# Mutating a nanobody against a DUF3303 protein

The target is a DUF3303 domain-containing protein from Actinomycetes.

Target sequence: MPLFMVIEHYVHGARVVYERFAAQGRMLPDGVSFIDSWIVDEPEPRTCYQLMRAPDREALDLWISRWSDVMDVECFPVIDSATAQSRRSPASAGDA

Starting nanobody, numbered sequentially along the chain: QVQLVESGGGLVQAGGSLRLSCAASERTDSIQAMGWFRQAPGKEREFVAAIRWYNGVTDYADSVKGRFTISRDNNKNTISLQMNSLKPEDTAVYYCAASLRYTLSSDEERYQHWGQGTQVTVSS

The predicted pose of the binder on its target:
Amino acid sequence: MPLFMVIEHYVHGARVVYERFAAQGRMLPDGVSFIDSWIVDEPEPRTCYQLMRAPDREALDLWISRWSDVMDVECFPVIDSATAQSRRSPASAGDA
Amino acid sequence: QVQLVESGGGLVQAGGSLRLSCAASERTDSIQAMGWFRQAPGKEREFVAAIRWYNGVTDYADSVKGRFTISRDNNKNTISLQMNSLKPEDTAVYYCAASLRYTLSSDEERYQHWGQGTQVTVSS
């Protein structure tokens, strides 16, 4: 199942985002899951990097739409380093 | 990197119609919106229309509402701009643009990928 990095920009401030989270949780649709997130370390939280799993981009878009009134979002598919490394074929040893 | 290629520009008389198209070399899951901007000689580039790629929500500049229609074809990685009731004031180079941000915006700074432009000339 694909992984996506989601970048959340708190364009209306962090307070409204945190209040909704406290009241309603993440509001994840079926099949969409939260893995982890990291906030840029600054006096006011403004940018969150969030790793998510979703079956497809449309399912992720449904989740994004539930939050788009309080934040602006970027997203892109990601793979872990081991997967990226295994997709690189070393040149054939010795190129016979 | 995504390359955007516009087509369909040309010369048309006032009151006429043109349809512009923009093909993306590839569409990635990171592109969330596409749109059109235009630049007339001696003027700053201005917003024309945008469309949210995954759900089809649109936004238009007031000057083109009711005359222009933006649309998308998910299977062909294209957007189109149908321009009806053209006026001499619509004469400009029209640029296709793509955004990584979910929110539709009239601000060109929100668009990360740009085409080379296509000329539209509307004669009196």
């Amino acid at each position: 199942m694909p992984l996506f990095m989601v970048i959340e920009h708190y364009v209306h401030g962090a307070r409204v985002v945190y209040e909704r989270f406290a009241a309603q949780g993440r509001m994840l649709p079926d099949g969409v899951s939260f893995i982890d997130s990291w906030i840029v370390d600054e006096p006011e939280p403004r940018t969150c990097y969030q790793l998510m799993r979703a079956p497809d981009r449309e399912a992720l878009d449904l989740w994004i739409s539930r939050w788009s009134d309080v934040m602006d979002v970027e997203c892109f598919p990601v793979i872990d380093s081991a997967t990226a490394q295994s997709r690189r074929s070393p040149a054939s040893a010795g190129d016979a | 990197q995504v390359q955007l290629v516009e087509s369909g520009g040309g010369l048309v008389q006032a009151g006429g119609s043109l349809r512009l198209s923009c093909a993306a070399s590839e569409r990635t899951d990171s592109i969330q919106a596409m749109g059109w901007f235009r630049q007339a000689p001696g003027k700053e580039r201005e917003f024309v229309a945008a469309i949210r790629w995954y759900n089809g929500v649109t936004d238009y500049a007031d000057s083109v509402k009711g005359r222009f229609t933006i649309s998308r074809d998910n299977n062909k990685n294209t957007i189109s701009l149908q321009m009806n009731s053209l006026k001499p004031e619509d004469t400009a180079v029209y640029y296709c643009a793509a955004s990584l941000r979910y929110t539709l915006s009239s601000d060109e700074e929100r668009y990360q990928h740009w085409g080379q432009g296509t000329q539209v000339t509307v004669s009196s």

Every structure and binding effect described here is predicted by computation, not measured.

## Y102R

The starting nanobody is our first parent. Its CDR3 residue Tyr102 rests against target Ile64, Ser65 and Ser68, while its backbone hydrogen-bonds to Asp72 and Val73. How does the Y102R variant compare with the parent in affinity?

Prediction: It falls far short. No reliable bound structure emerges, so new contacts are unknown. Perhaps arginine, unaided, cannot replace the ring's packing against the target helix.

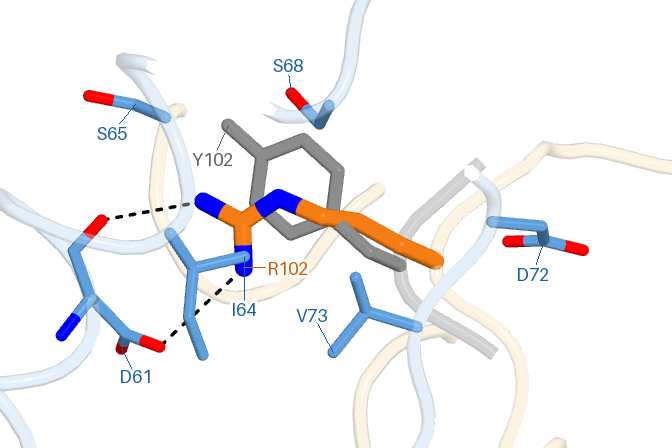
Y102R near target Ile64, Ser65 and Ser68, with the old side chain gray, the new one orange and target residues blue. Dashes in these pictures mark polar contacts in a single prediction; the text counts only contacts that most of the models share.

## S30D, Y54E and Y102F

Binder Ser30 touches target Phe76, binder Tyr54 lies against target Arg57 and Asp61, and binder Tyr102 meets the helix around target Ile64. Is the S30D, Y54E, Y102F variant an improvement?

Prediction: No, it is a large step backward, with no dependable placement on the target. Two added negative charges may suit this acid-rich site poorly, but we cannot single out one mutation.

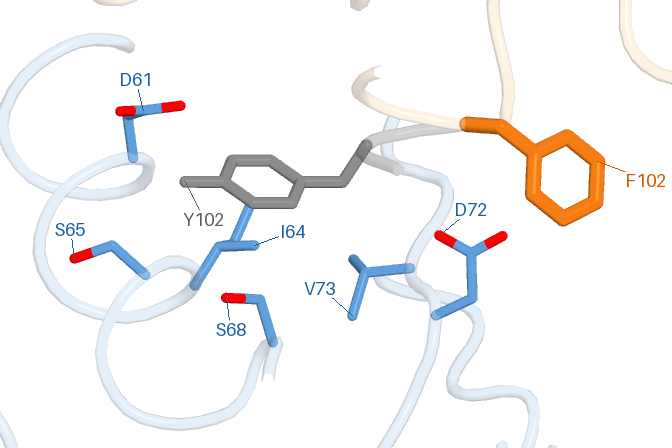
Y102F beside target Asp61, Ile64, Ser65 and Ser68.

## T103R

Binder Thr103 hydrogen-bonds to target Asp72 through both backbone and side chain. What does T103R do to the interaction?

Prediction: Nothing notable; the interaction holds. Arg103 keeps the backbone bond and leans on Asp72, while binder Tyr102 gains contact with target Val73. The threonine hydroxyl seems dispensable, but the parent stays unchanged.

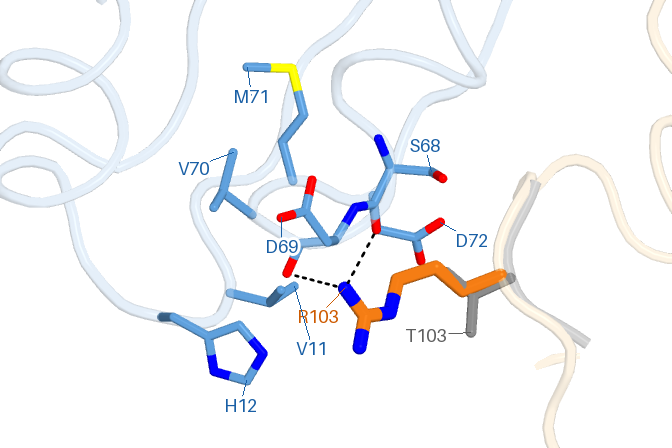
T103R among target His12, Ser68, Asp69 and Asp72.

## Q32E

In CDR1, Gln32 hydrogen-bonds to target Arg57 and the backbone of target Val73. Is Q32E tolerated without loss of affinity?

Prediction: No, much affinity is lost, and the complex is uncertain. Glutamate cannot donate a hydrogen bond as glutamine does, which may matter in this parent.

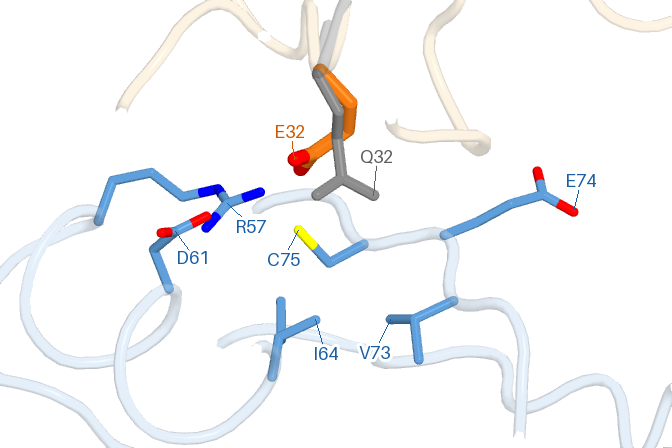
Q32E with target Arg57, Val73 and Glu74.

## D29E, S30R and R101K

Binder Asp29 contacts target Arg57 and Pro77, and binder Ser30 touches target Phe76. Binder Arg101 lies against target His9 and forms salt bridges with Asp72 and Glu74. How does affinity with D29E, S30R and R101K compare with the parent's?

Prediction: It falls short. Glu29 keeps a backbone bond to Arg57 but stops packing against it, and Arg30 gains a salt bridge to Glu74. Lys101 keeps its neighbours yet loses its salt bridges. Arginine's broad, forked tip probably spans the acids better, though this variant does not isolate that effect.

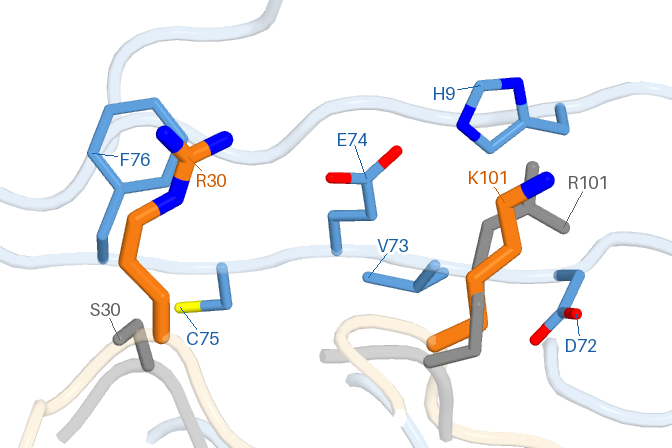
R101K and S30R with target His9, Asp72, Glu74 and Phe76.

## Y54K

The ring of Tyr54, in CDR2, covers target Arg57 and Asp61. Does Y54K improve on the parent?

Prediction: No, it is a major setback. No convincing complex is found. A flat ring probably suits this helix surface better than a flexible, charged chain, which Arg57 might also repel.

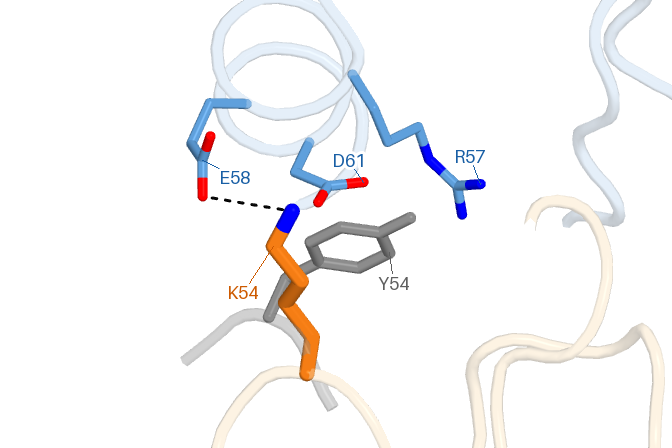
Y54K beside target Arg57, Glu58 and Asp61.

## R52N

Arg52, also in CDR2, makes no lasting contact with the target. What does R52N do to the interaction?

Prediction: It loosens the interaction greatly, leaving the binding mode unresolved. Direct contacts do not explain this; Arg52 may support the loop's shape or supply useful positive charge.

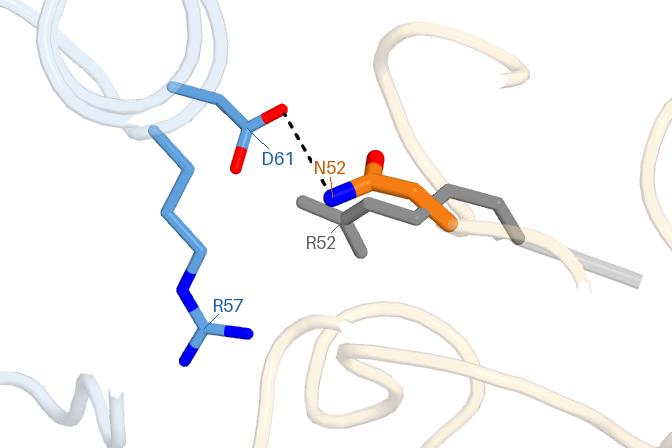
R52N shown with target Arg57 and Asp61.

## D29S

Binder Asp29 touches target Arg57 and Pro77, and its backbone hydrogen-bonds to Arg57. Is D29S tolerated?

Prediction: Yes, with affinity essentially unchanged. Ser29 loses Pro77 but retains the packing and bond to Arg57, plausibly because a backbone bond needs no particular side chain. The parent keeps Asp29.

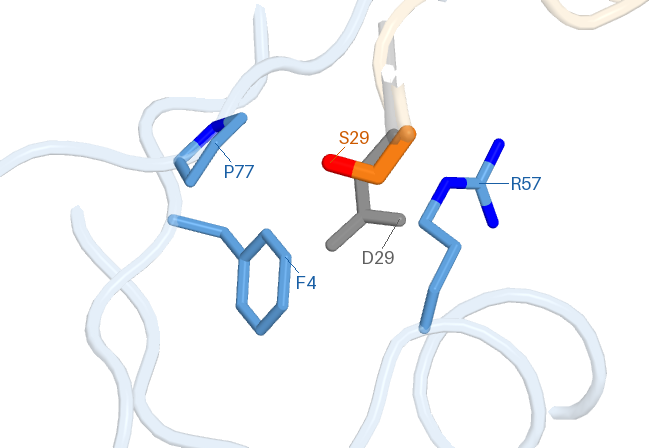
D29S with target Phe4, Arg57 and Pro77.

## R52Y, N55D and L100I

Binder Arg52 has no steady target partner, binder Asn55 grazes target Asp61, and binder Leu100 only brushes the target strand from Val73 to Cys75. How does the R52Y, N55D, L100I variant compare in affinity?

Prediction: It falls far below the parent, without a trustworthy bound structure. Losing Arg52 could suffice, as R52N suggests, and Asp55 might also repel Asp61.

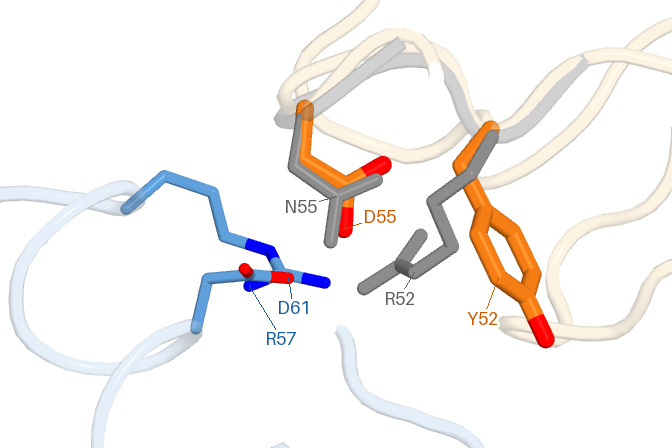
R52Y and N55D with target Arg57 and Asp61.

## S30F

The small Ser30 of CDR1 sits against target Phe76. Is S30F an improvement?

Prediction: No, it is on par and is not kept. Phe30 reaches target Pro77 as well as Phe76, and binder Tyr102 gains contact with target Val73. However, binder Asp29 stops packing against target Arg57, and binder Gln32 loses its bond to Val73. The gains and losses may cancel.

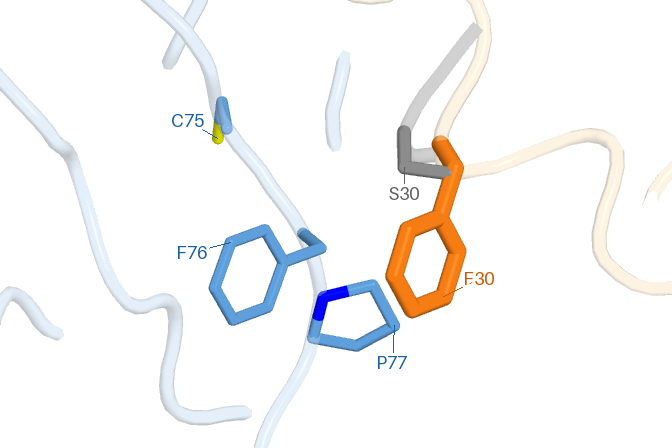
S30F beside target Cys75, Phe76 and Pro77.

## D29E, Y54R and N55L

Binder Asp29 meets target Arg57 and Pro77. In CDR2, Tyr54 rests on target Arg57 and Asp61, and Asn55 skims the latter. What do D29E, Y54R and N55L do to the interaction?

Prediction: They loosen it sharply, and no clear docking arrangement remains. Trading Tyr54 for a charged residue is again a likely cause, although the other mutations may contribute.

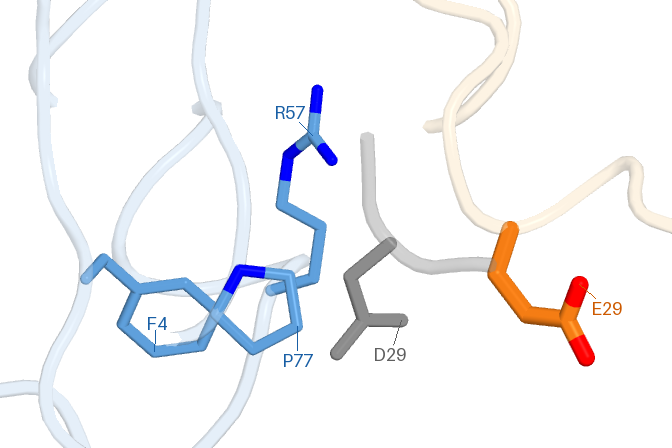
D29E with target Phe4, Arg57 and Pro77.

## L100R

Leu100, in CDR3, makes only glancing contact with target Val73, Glu74 and Cys75. Is L100R tolerated without loss of affinity?

Prediction: Yes, and affinity even improves. Arg100 forms a salt bridge with Glu74, and binder Tyr102 settles against Val73. The likely benefit is that an underused hydrophobic side chain gives way to one that complements a nearby acid. This variant becomes the parent.

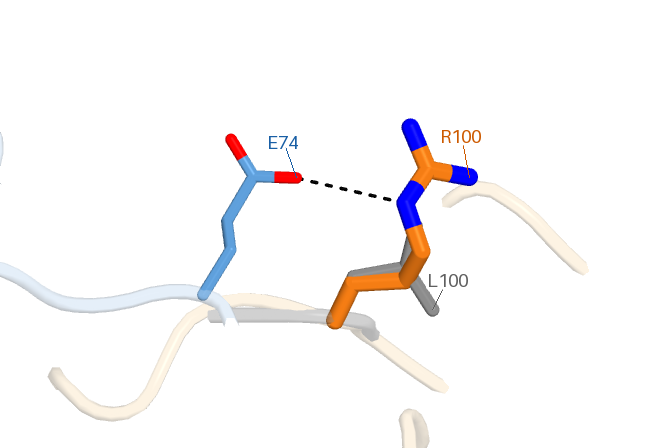
L100R beside target Glu74.

## Q32E, Y102R and T103R

Binder Gln32 hydrogen-bonds to target Arg57 and Val73. Binder Tyr102 lies against target Ile64, Ser65, Ser68 and Val73, and binder Thr103 bonds to target Asp72. How does the Q32E, Y102R, T103R variant compare with the new parent in affinity?

Prediction: It matches the parent closely and is not carried forward. Glu32 forms a salt bridge with Arg57, and Arg103 keeps the backbone bond to Asp72. Arg102 retains its backbone bonds, pairs with target Asp61 and hydrogen-bonds to Ser65 and Ser68, but approaches the positive Arg57. Binder Asp29 loses its bond to Arg57, and binder Ser30 leaves target Phe76. The new polar contacts may offset the missing ring.

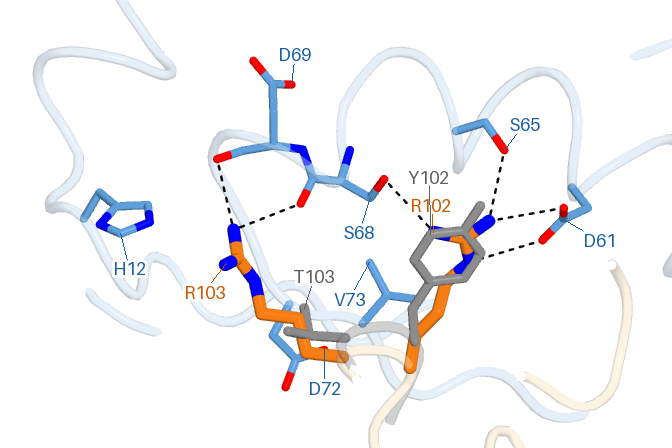
Y102R and T103R with target Asp61, Ser65, Ser68 and Asp72.

## Y102R in the Arg100 parent

Binder Tyr102 spans the target helix at Ile64 and the strand at Asp72 and Val73. With Arg100 in place, is Y102R alone an improvement?

Prediction: No, it is a large step backward, with no credible complex. Its tolerance in the previous variant therefore seems to depend on binder Glu32, Arg103 or both. Glu32 might ease the repulsion from target Arg57.

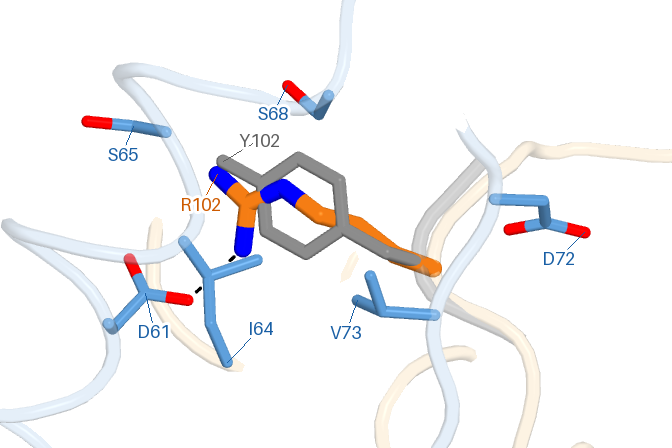
Y102R with target Asp61, Ile64, Asp72 and Val73.

## Q32E, G56P and T103R

Binder Gln32 bonds to target Arg57 and Val73, and binder Thr103 to target Asp72, while Gly56 in CDR2 has no persistent target contact. What do Q32E, G56P and T103R do to the interaction?

Prediction: They tighten it, and all three pass into the parent. Glu32 forms a salt bridge with Arg57. Arg103 keeps the backbone bond to Asp72 and adds a hydrogen bond to target His12. Binder Tyr102 exchanges contact with target Ser65 for packing and a hydrogen bond with Asp61. Binder Asp29 loses its bond to Arg57, and binder Ser30 its contact with target Phe76.

Pro56 makes no steady contact but may stiffen its loop. No mutation can take sole credit, and the earlier loss with Q32E alone suggests that context matters.

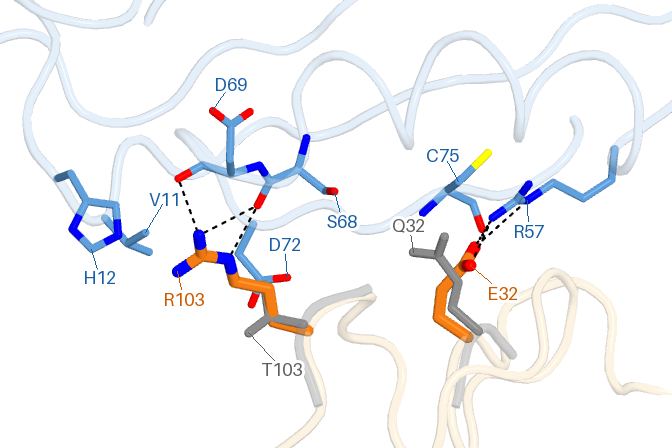
T103R and Q32E with target His12, Arg57 and Asp72.

## D29I, Y54F and R103Q

Binder Asp29 now touches target Pro77, binder Tyr54 covers target Arg57, Glu58 and Asp61, and binder Arg103 bonds to target His12 and Asp72. Are D29I, Y54F and R103Q tolerated?

Prediction: Yes, with affinity about the same, so the parent stands. Ile29 still touches Pro77, and Phe54 retains Arg57 and Glu58 but not Asp61. Gln103 holds on to Asp72 and trades His12 for hydrogen bonds to the backbone of target Ser68 and Met71. At position 54, the ring appears to matter more than the hydroxyl.

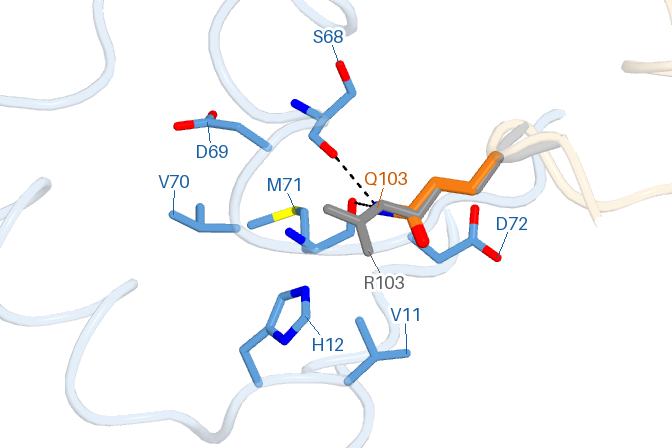
R103Q among target His12, Ser68, Met71 and Asp72.

## Q32E, G56P, L100R and T103R together

The best design carries these four mutations and is predicted to bind far better than the starting nanobody, with a confidently modelled interface.

Final sequence: QVQLVESGGGLVQAGGSLRLSCAASERTDSIEAMGWFRQAPGKEREFVAAIRWYNPVTDYADSVKGRFTISRDNNKNTISLQMNSLKPEDTAVYYCAASRRYRLSSDEERYQHWGQGTQVTVSS

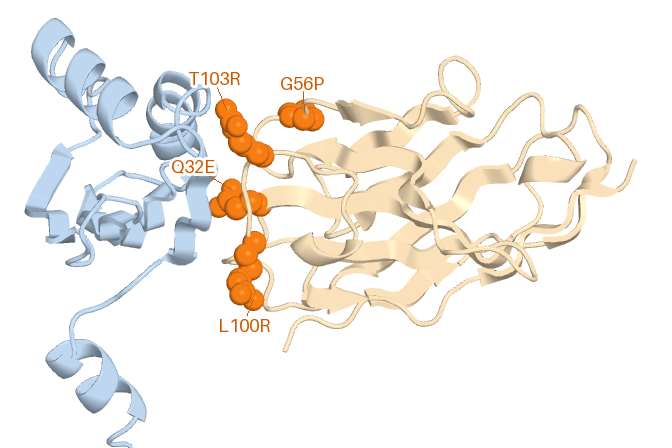
The whole final complex, with the target pale blue, the binder pale orange and side chains that differ from the start as orange spheres.

What does this target want from a binder? The predictions favor a positive CDR3 along the target's acidic strand: binder Arg100 pairs with Glu74, binder Arg101 with Asp72 and Glu74, and binder Arg110, never varied, with Asp72. Backbone hydrogen bonds from binder positions 102 and 103 hold the same strand.

Against the target helix, they favor aromatic rings at binder positions 54 and 102. Binder Glu32 suits target Arg57 when accompanied by Arg100 and Arg103. Binder positions 29, 30 and 103 accept quite different side chains.

The predictions argue against a charged residue at binder position 54, a lone Y102R, replacing binder Arg52 despite its lack of steady contacts and, less certainly, lysine at 101. Positive charge appears to help where it meets a target partner without sacrificing aromatic packing.